Designing a nanobody against a Paenibacillus RNA polymerase alpha subunit C-terminal domain-containing protein

The target is an RNA polymerase alpha subunit C-terminal domain-containing protein from Paenibacillus: MNTIATRRVPLKQFIPVVAEECRKLDLYCLLSLAREDDYRPLLLKIVHTLHSSGYQSLGDVLDMNEIQLNKIKGMGDKSRQSLLDLLERASRRTDILLRSPYGISENHKAQPN

The starting nanobody, numbered sequentially along its chain, is: QVQLQESGGGLVQAGGSLRLTCALSERSSSIAVLGWFRQPPGKEREFVASLLTSSGSTHYTDSVKGRFTISRDNAENTLYLQMNSLKTEDTAVYYCAAIDLGGGSNSGFQFYWGQGTQVTVSS

Co-folded model of the target and the binder:
Amino acid sequence: MNTIATRRVPLKQFIPVVAEECRKLDLYCLLSLAREDDYRPLLLKIVHTLHSSGYQSLGDVLDMNEIQLNKIKGMGDKSRQSLLDLLERASRRTDILLRSPYGISENHKAQPN
Amino acid sequence: QVQLQESGGGLVQAGGSLRLTCALSERSSSIAVLGWFRQPPGKEREFVASLLTSSGSTHYTDSVKGRFTISRDNAENTLYLQMNSLKTEDTAVYYCAAIDLGGGSNSGFQFYWGQGTQVTVSS
């Protein structure tokens, strides 16, 4: 049964836990998880699309539900698969994420008034 | 459109075993994640186990590691959860779930959930 409540279950509940300390990291930190056999322009497109849509931190993406995910334009099957693969890698590689050069997202820094 | 149907739940004494089965109504090459979740009485639905179809990687919540095993049979289009050494805190409605990438359409992710099967572990 797919009710509105089940469509609001966040993506993080479908994948292994990403360390709490990584949630504030800028979403571009996911590019540090790229492997040699990845097509890097696709990974950049995915991260840029989510970031420009307002999902600027790793935690912001982990908290997205089906409704929010499906409003993102320009994501085909390959992009959606790569996103899930990156998030699974993020659950396993806290060390790489914390050493990423992209730092804390702008959403978690002091904002100009 | 994929439909998920759980079976195999029931009443079992602590220390016992159950095997949950989830039948998927159609084969889909675009299913990316298969998983089991549970909702204990009075609590929110929580993650139990998942299987990523691209790598075959499995993941478990800490409280079930070593006791539960997720697996699948692609020929039968079936997902399993083998539950051993059951404890009273495992009492919950168990749901299977799937994330479909959209099946080659640009319609987006599709999150599918089963109806749930009750597992009750008595002391």

Every structure and binding outcome here is a computed prediction, not a measurement.

What does p.Ser54Arg do in the binder's CDR2 loop? It is predicted to strengthen binding. Serine hydrogen-bonds to target Asp85, whereas the longer, positively charged arginine forms a salt bridge with it and lies against target Gln81. Charge pairing probably explains the gain, along with a new hydrogen bond from binder Ser55 to target Glu88. This design becomes the template for further edits.

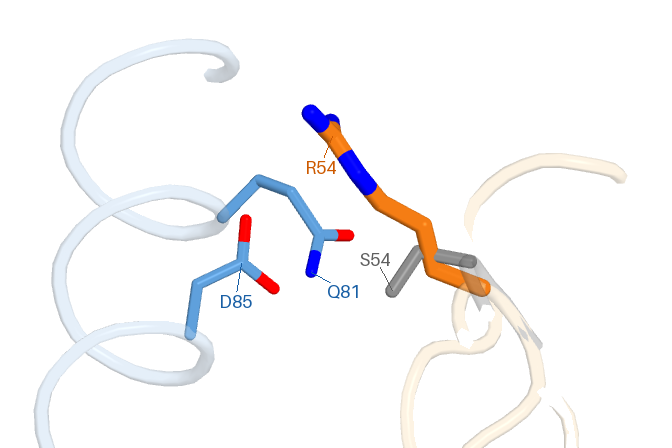
The p.Ser54Arg edit with target Gln81 and Asp85, showing the old side chain in gray, the new one in orange and target residues in blue. Here and below, any dashes link polar atoms that lie close in one sampled model; the discussion ignores those that don't recur across predictions.

How does p.Phe111Ile in CDR3 fare? It ranks far lower. The phenylalanine rests against target Phe14 and Glu66, but with isoleucine the binder cannot be placed reliably. Both side chains are hydrophobic, so the ring's size or flatness may be what matters. The template keeps Phe111.

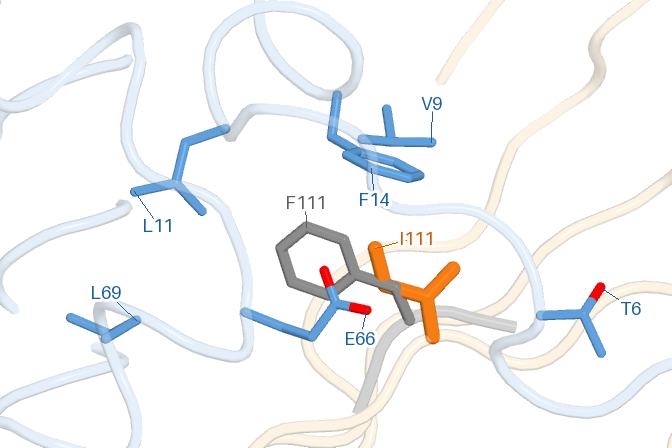
The p.Phe111Ile edit, with target Leu11, Phe14, Glu66 and Leu69.

What happens when p.Leu52Phe in CDR2 joins p.Asn106Arg in CDR3? The pair comes out ahead in the prediction and becomes the template. Leucine meets only target Glu88, while the broader phenylalanine also covers the nonpolar Pro16 and Leu84. Binder Phe47 gains target Pro16, and binder His59 replaces Ser55 in hydrogen-bonding to Glu88. Binder position 106 has no lasting contact in either form, but this trial cannot separate the edits.

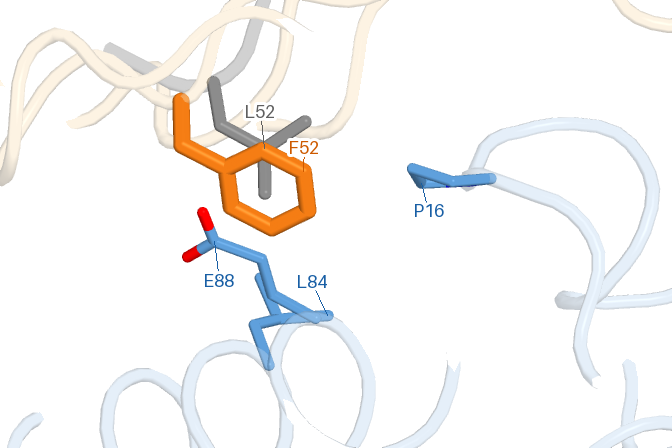
The p.Leu52Phe edit, with target Pro16, Leu84 and Glu88.

What if p.Phe52Leu restores the leucine while Arg106 stays? This design is predicted to bind more weakly. Leucine touches target Pro16 and Glu88 but falls short of Leu84, which binder Ile99 also loses. This isolates a benefit of Phe52, probably its reach across the nonpolar surface, and the template retains it.

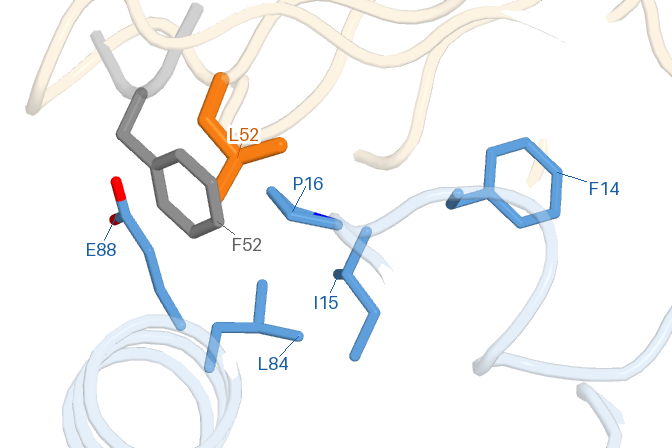
The p.Phe52Leu edit, with target Pro16, Leu84 and Glu88.

What comes of pairing p.Ala98Tyr with p.Ile99Val in CDR3? The design ranks lower and is set aside. Binder Ile99 spans target Phe14 and Leu84, whereas valine, a carbon smaller, keeps only Phe14. Binder position 98 only grazes the target either way. Thinner packing on Leu84, which binder Phe109 also loses, is a plausible cause, though either edit could be responsible.

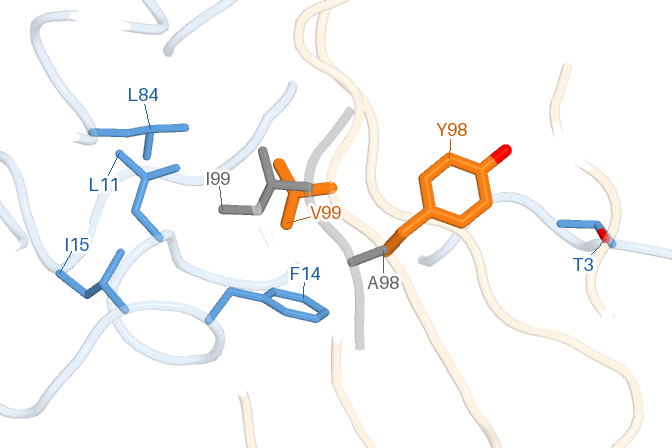
The p.Ile99Val and p.Ala98Tyr edits, with target Thr3, Phe14 and Leu84.

How does the template respond to p.Phe111Leu? It is predicted to bind far worse, so the edit is dropped. Binder Phe111 sits among target Leu11, Phe14, Asn65, Glu66 and Leu69, and its backbone hydrogen-bonds to Glu66. Leucine touches only Val9 and Phe14, and the binder shifts on the target. As with isoleucine, a branched chain seems unable to replace the ring.

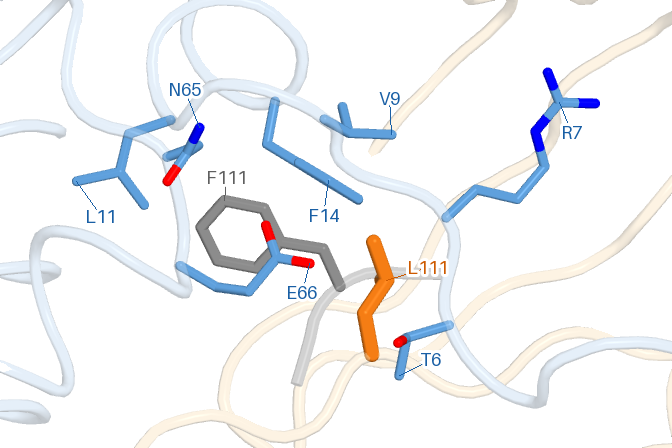
The p.Phe111Leu edit, with target Val9, Leu11, Phe14, Asn65 and Glu66.

What does a ring do elsewhere in CDR3, with p.Ile99Phe? It comes out far behind in the prediction. Phenylalanine keeps target Phe14 and Leu84 and adds Leu11, but the binder moves, parting its Phe47 from target Pro16 and its His59 from target Glu88. The extra bulk probably disturbs the wider fit. Ile99 stays.

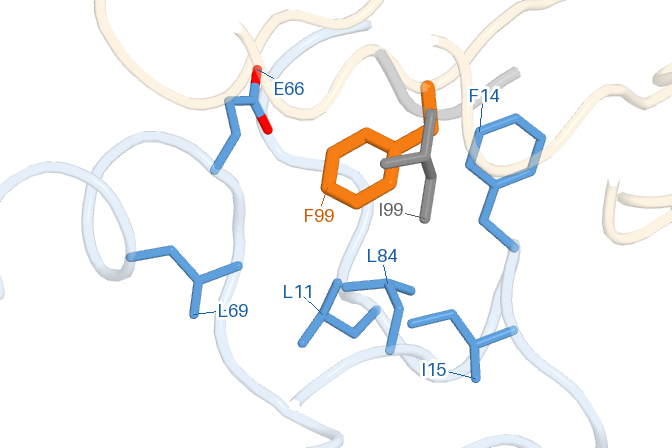
The p.Ile99Phe edit, with target Leu11, Phe14 and Leu84.

And what of p.Ile99Leu, which changes shape but not size? It is predicted to weaken binding and is not kept. Leucine meets the same target residues, Phe14 and Leu84, while binder Phe111 loses target Asn65. The contacts explain little, though isoleucine's branching near the backbone may fit this space better.

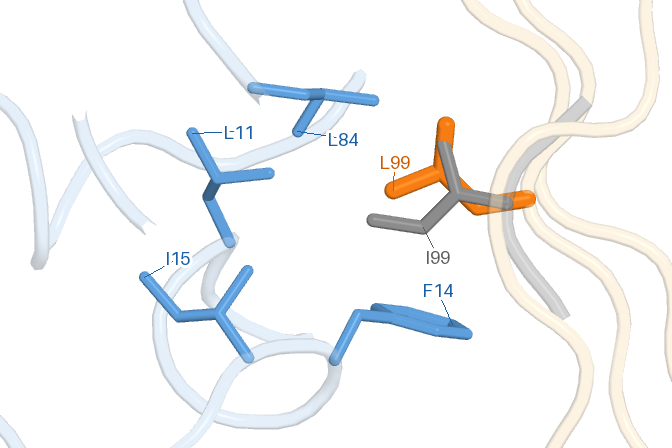
The p.Ile99Leu edit, with target Phe14 and Leu84.

What follows from p.Phe109Leu in CDR3? The design ranks lower. Phenylalanine lies against target Leu69, Arg80 and Leu84. Leucine preserves the backbone hydrogen bond to target Asn70 but trades the nonpolar Leu84 for the charged Glu66, and binder Ile99 loses Leu84 too. The ring appears to complete a hydrophobic cluster, and it remains in the template.

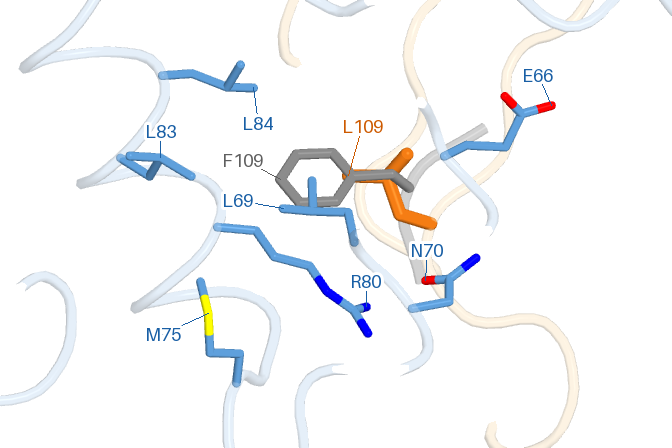
The p.Phe109Leu edit, with target Glu66, Leu69, Asn70, Arg80 and Leu84.

How do p.Leu101Tyr and p.Phe109His fare together in CDR3? They are predicted to bind far more weakly, and neither is kept. The binder shifts, and the more polar histidine leaves target Leu69, Arg80 and Leu84 for Arg7. Tyrosine retains the leucine's partners, target Arg80 and Gln81, and adds Asp77 and Leu84, but loses the backbone hydrogen bond to Arg80. Either edit could drive the rearrangement.

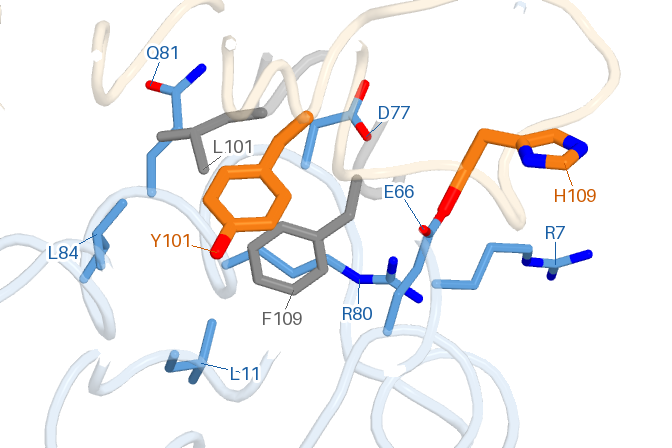
The p.Phe109His and p.Leu101Tyr edits, with the old binder laid onto the new pose and target Arg7, Asp77, Arg80, Gln81 and Leu84 drawn.

What about p.Ser50Gln in CDR2 with p.Phe111Thr in CDR3? This combination ranks far lower and is discarded. No dependable binding arrangement emerges. Small, polar threonine removes the ring beside target Phe14, which fits the earlier losses at that position, but glutamine might also crowd target Pro16, where the serine sits.

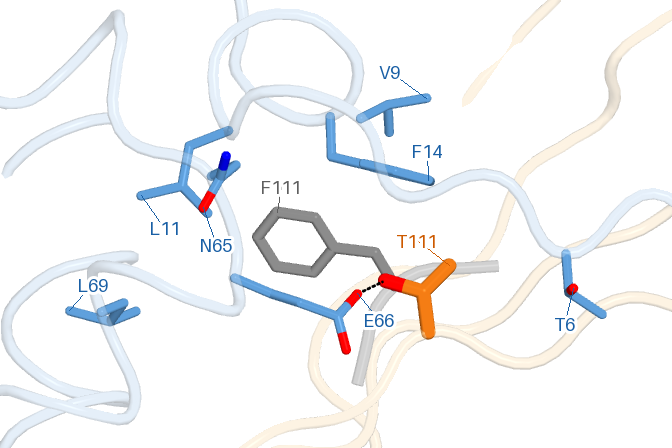
The p.Phe111Thr edit, with target Leu11, Phe14, Glu66 and Leu69.

What is the effect of p.Gln110Tyr in CDR3? It is predicted to bind more tightly and becomes the template. Glutamine only brushes target Glu66, and tyrosine only brushes Glu66 and Asn2. Nearby, binder Ser107 gains a hydrogen bond to target Asp77, and the backbone hydrogen bond to target Arg80 passes from binder Leu101 to Gly108. The benefit may therefore be indirect, through the loop's shape.

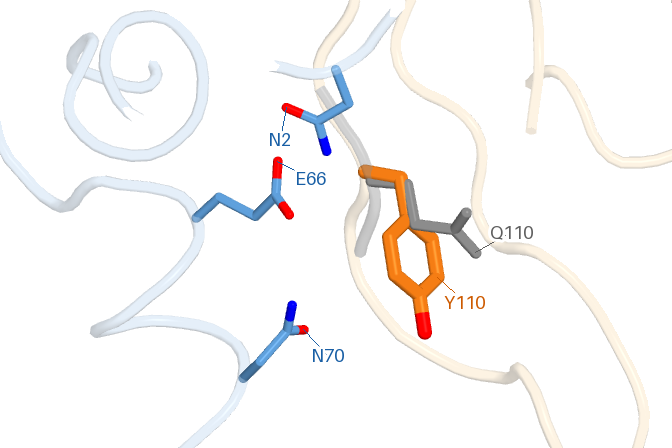
The p.Gln110Tyr edit, with target Asn2, Glu66 and Asn70.

Where do p.Thr58Asp in CDR2 and p.Gly108Trp in CDR3 leave the design? It comes out behind in the prediction, so the template stands. Aspartate keeps the backbone hydrogen bond to target Arg92, and tryptophan keeps the one to target Arg80 while adding contact with Asn70. These contacts do not explain the decline, and neither edit can be singled out.

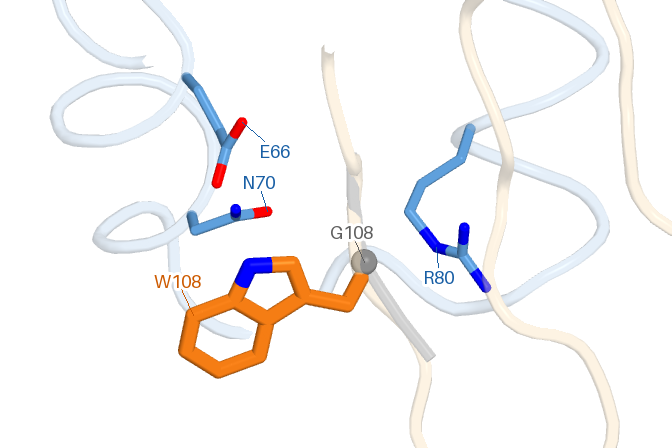
The p.Gly108Trp edit, with target Glu66, Asn70 and Arg80.

What does an added hydroxyl do in p.Phe111Tyr? It is predicted to weaken binding, though less than the aliphatic replacements did against their templates. Tyrosine keeps target Phe14 and Glu66 and gains Val9, but loses Leu11, Asn65, Leu69 and the backbone hydrogen bond. Binder Phe47 and Ser50 also lose target Pro16. The hydroxyl may be too large or polar here, and Phe111 stays.

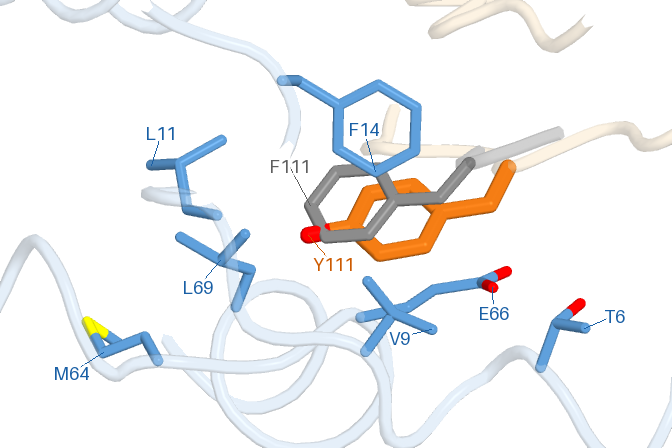
The p.Phe111Tyr edit, with target Val9, Leu11, Phe14, Glu66 and Leu69.

How does p.Gly108Lys in CDR3 compare? It ranks about level with the template and is not adopted. Lysine touches target Asn70 but gives up glycine's backbone hydrogen bond to target Arg80. The gain and loss may cancel, and the position evidently has room for a long side chain.

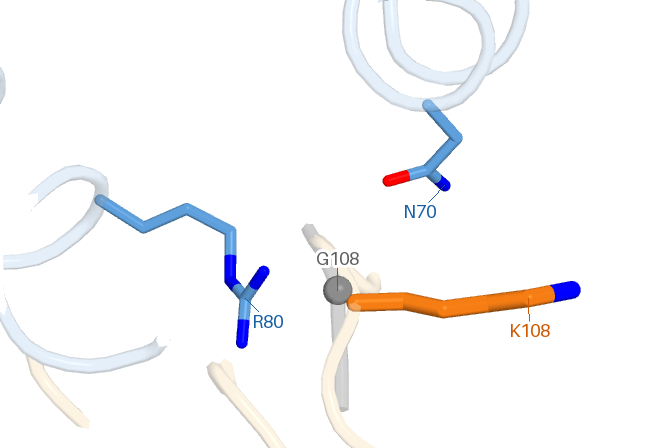
The p.Gly108Lys edit, with target Asn70 and Arg80.

What results from p.Ser55Ala in CDR2 with p.Tyr110Leu in CDR3? The pair is predicted to bind worse and is left out. Both positions touch the target only lightly before and after, yet binder Ser107 loses its hydrogen bond to target Asp77, and binder Thr58 its backbone bond to target Arg92. This fits a supporting role for Tyr110, although the alanine may contribute.

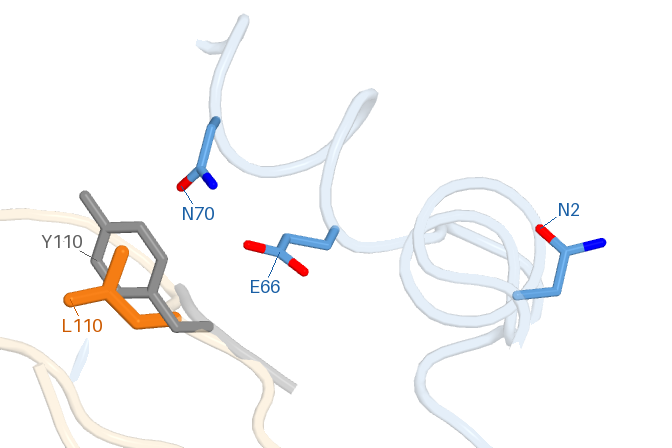
The p.Tyr110Leu edit, with target Asn2, Glu66 and Asn70.

The best design carries p.Leu52Phe, p.Ser54Arg, p.Asn106Arg and p.Gln110Tyr, and it ranks far higher than the start, with a confidently predicted interface. Its sequence is: QVQLQESGGGLVQAGGSLRLTCALSERSSSIAVLGWFRQPPGKEREFVASLFTRSGSTHYTDSVKGRFTISRDNAENTLYLQMNSLKTEDTAVYYCAAIDLGGGSRSGFYFYWGQGTQVTVSS

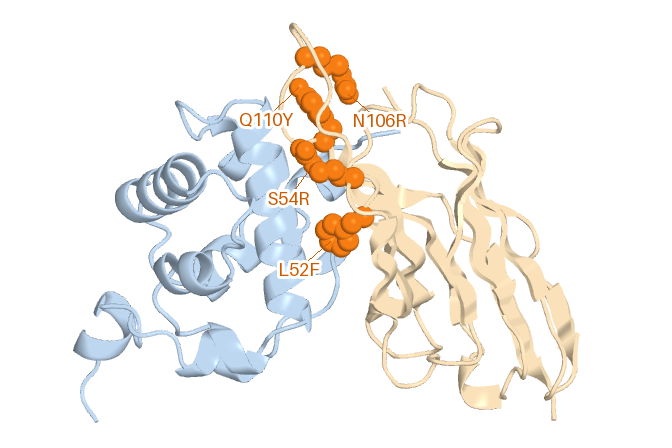
The final complex, with the target in pale blue, the binder in pale orange and side chains that differ from the start as orange spheres.

The predictions favor close-fitting hydrophobic side chains over target Leu11, Phe14, Pro16, Leu69 and Leu84. On the binder, that means phenylalanine at 52, 109 and especially 111, and isoleucine at 99, with framework Phe37, Phe47 and Trp113 adding cover around target Phe14 and Pro16. Around this core they favor polar partners: binder Arg54 for target Asp85, binder Ser57 and His59 for target Glu88, and binder Ser107 for target Asp77 and Arg80. Tyrosine is preferred at binder position 110, perhaps for its effect on the loop, while Arg106 has no demonstrated role of its own.

The predictions argue against swapping those phenylalanines for aliphatic residues, adding a hydroxyl at 111, or changing the size or branching at 99. A bulkier side chain can reach more of this target and still rank lower, so judge each new contact by what the rest of the interface gives up.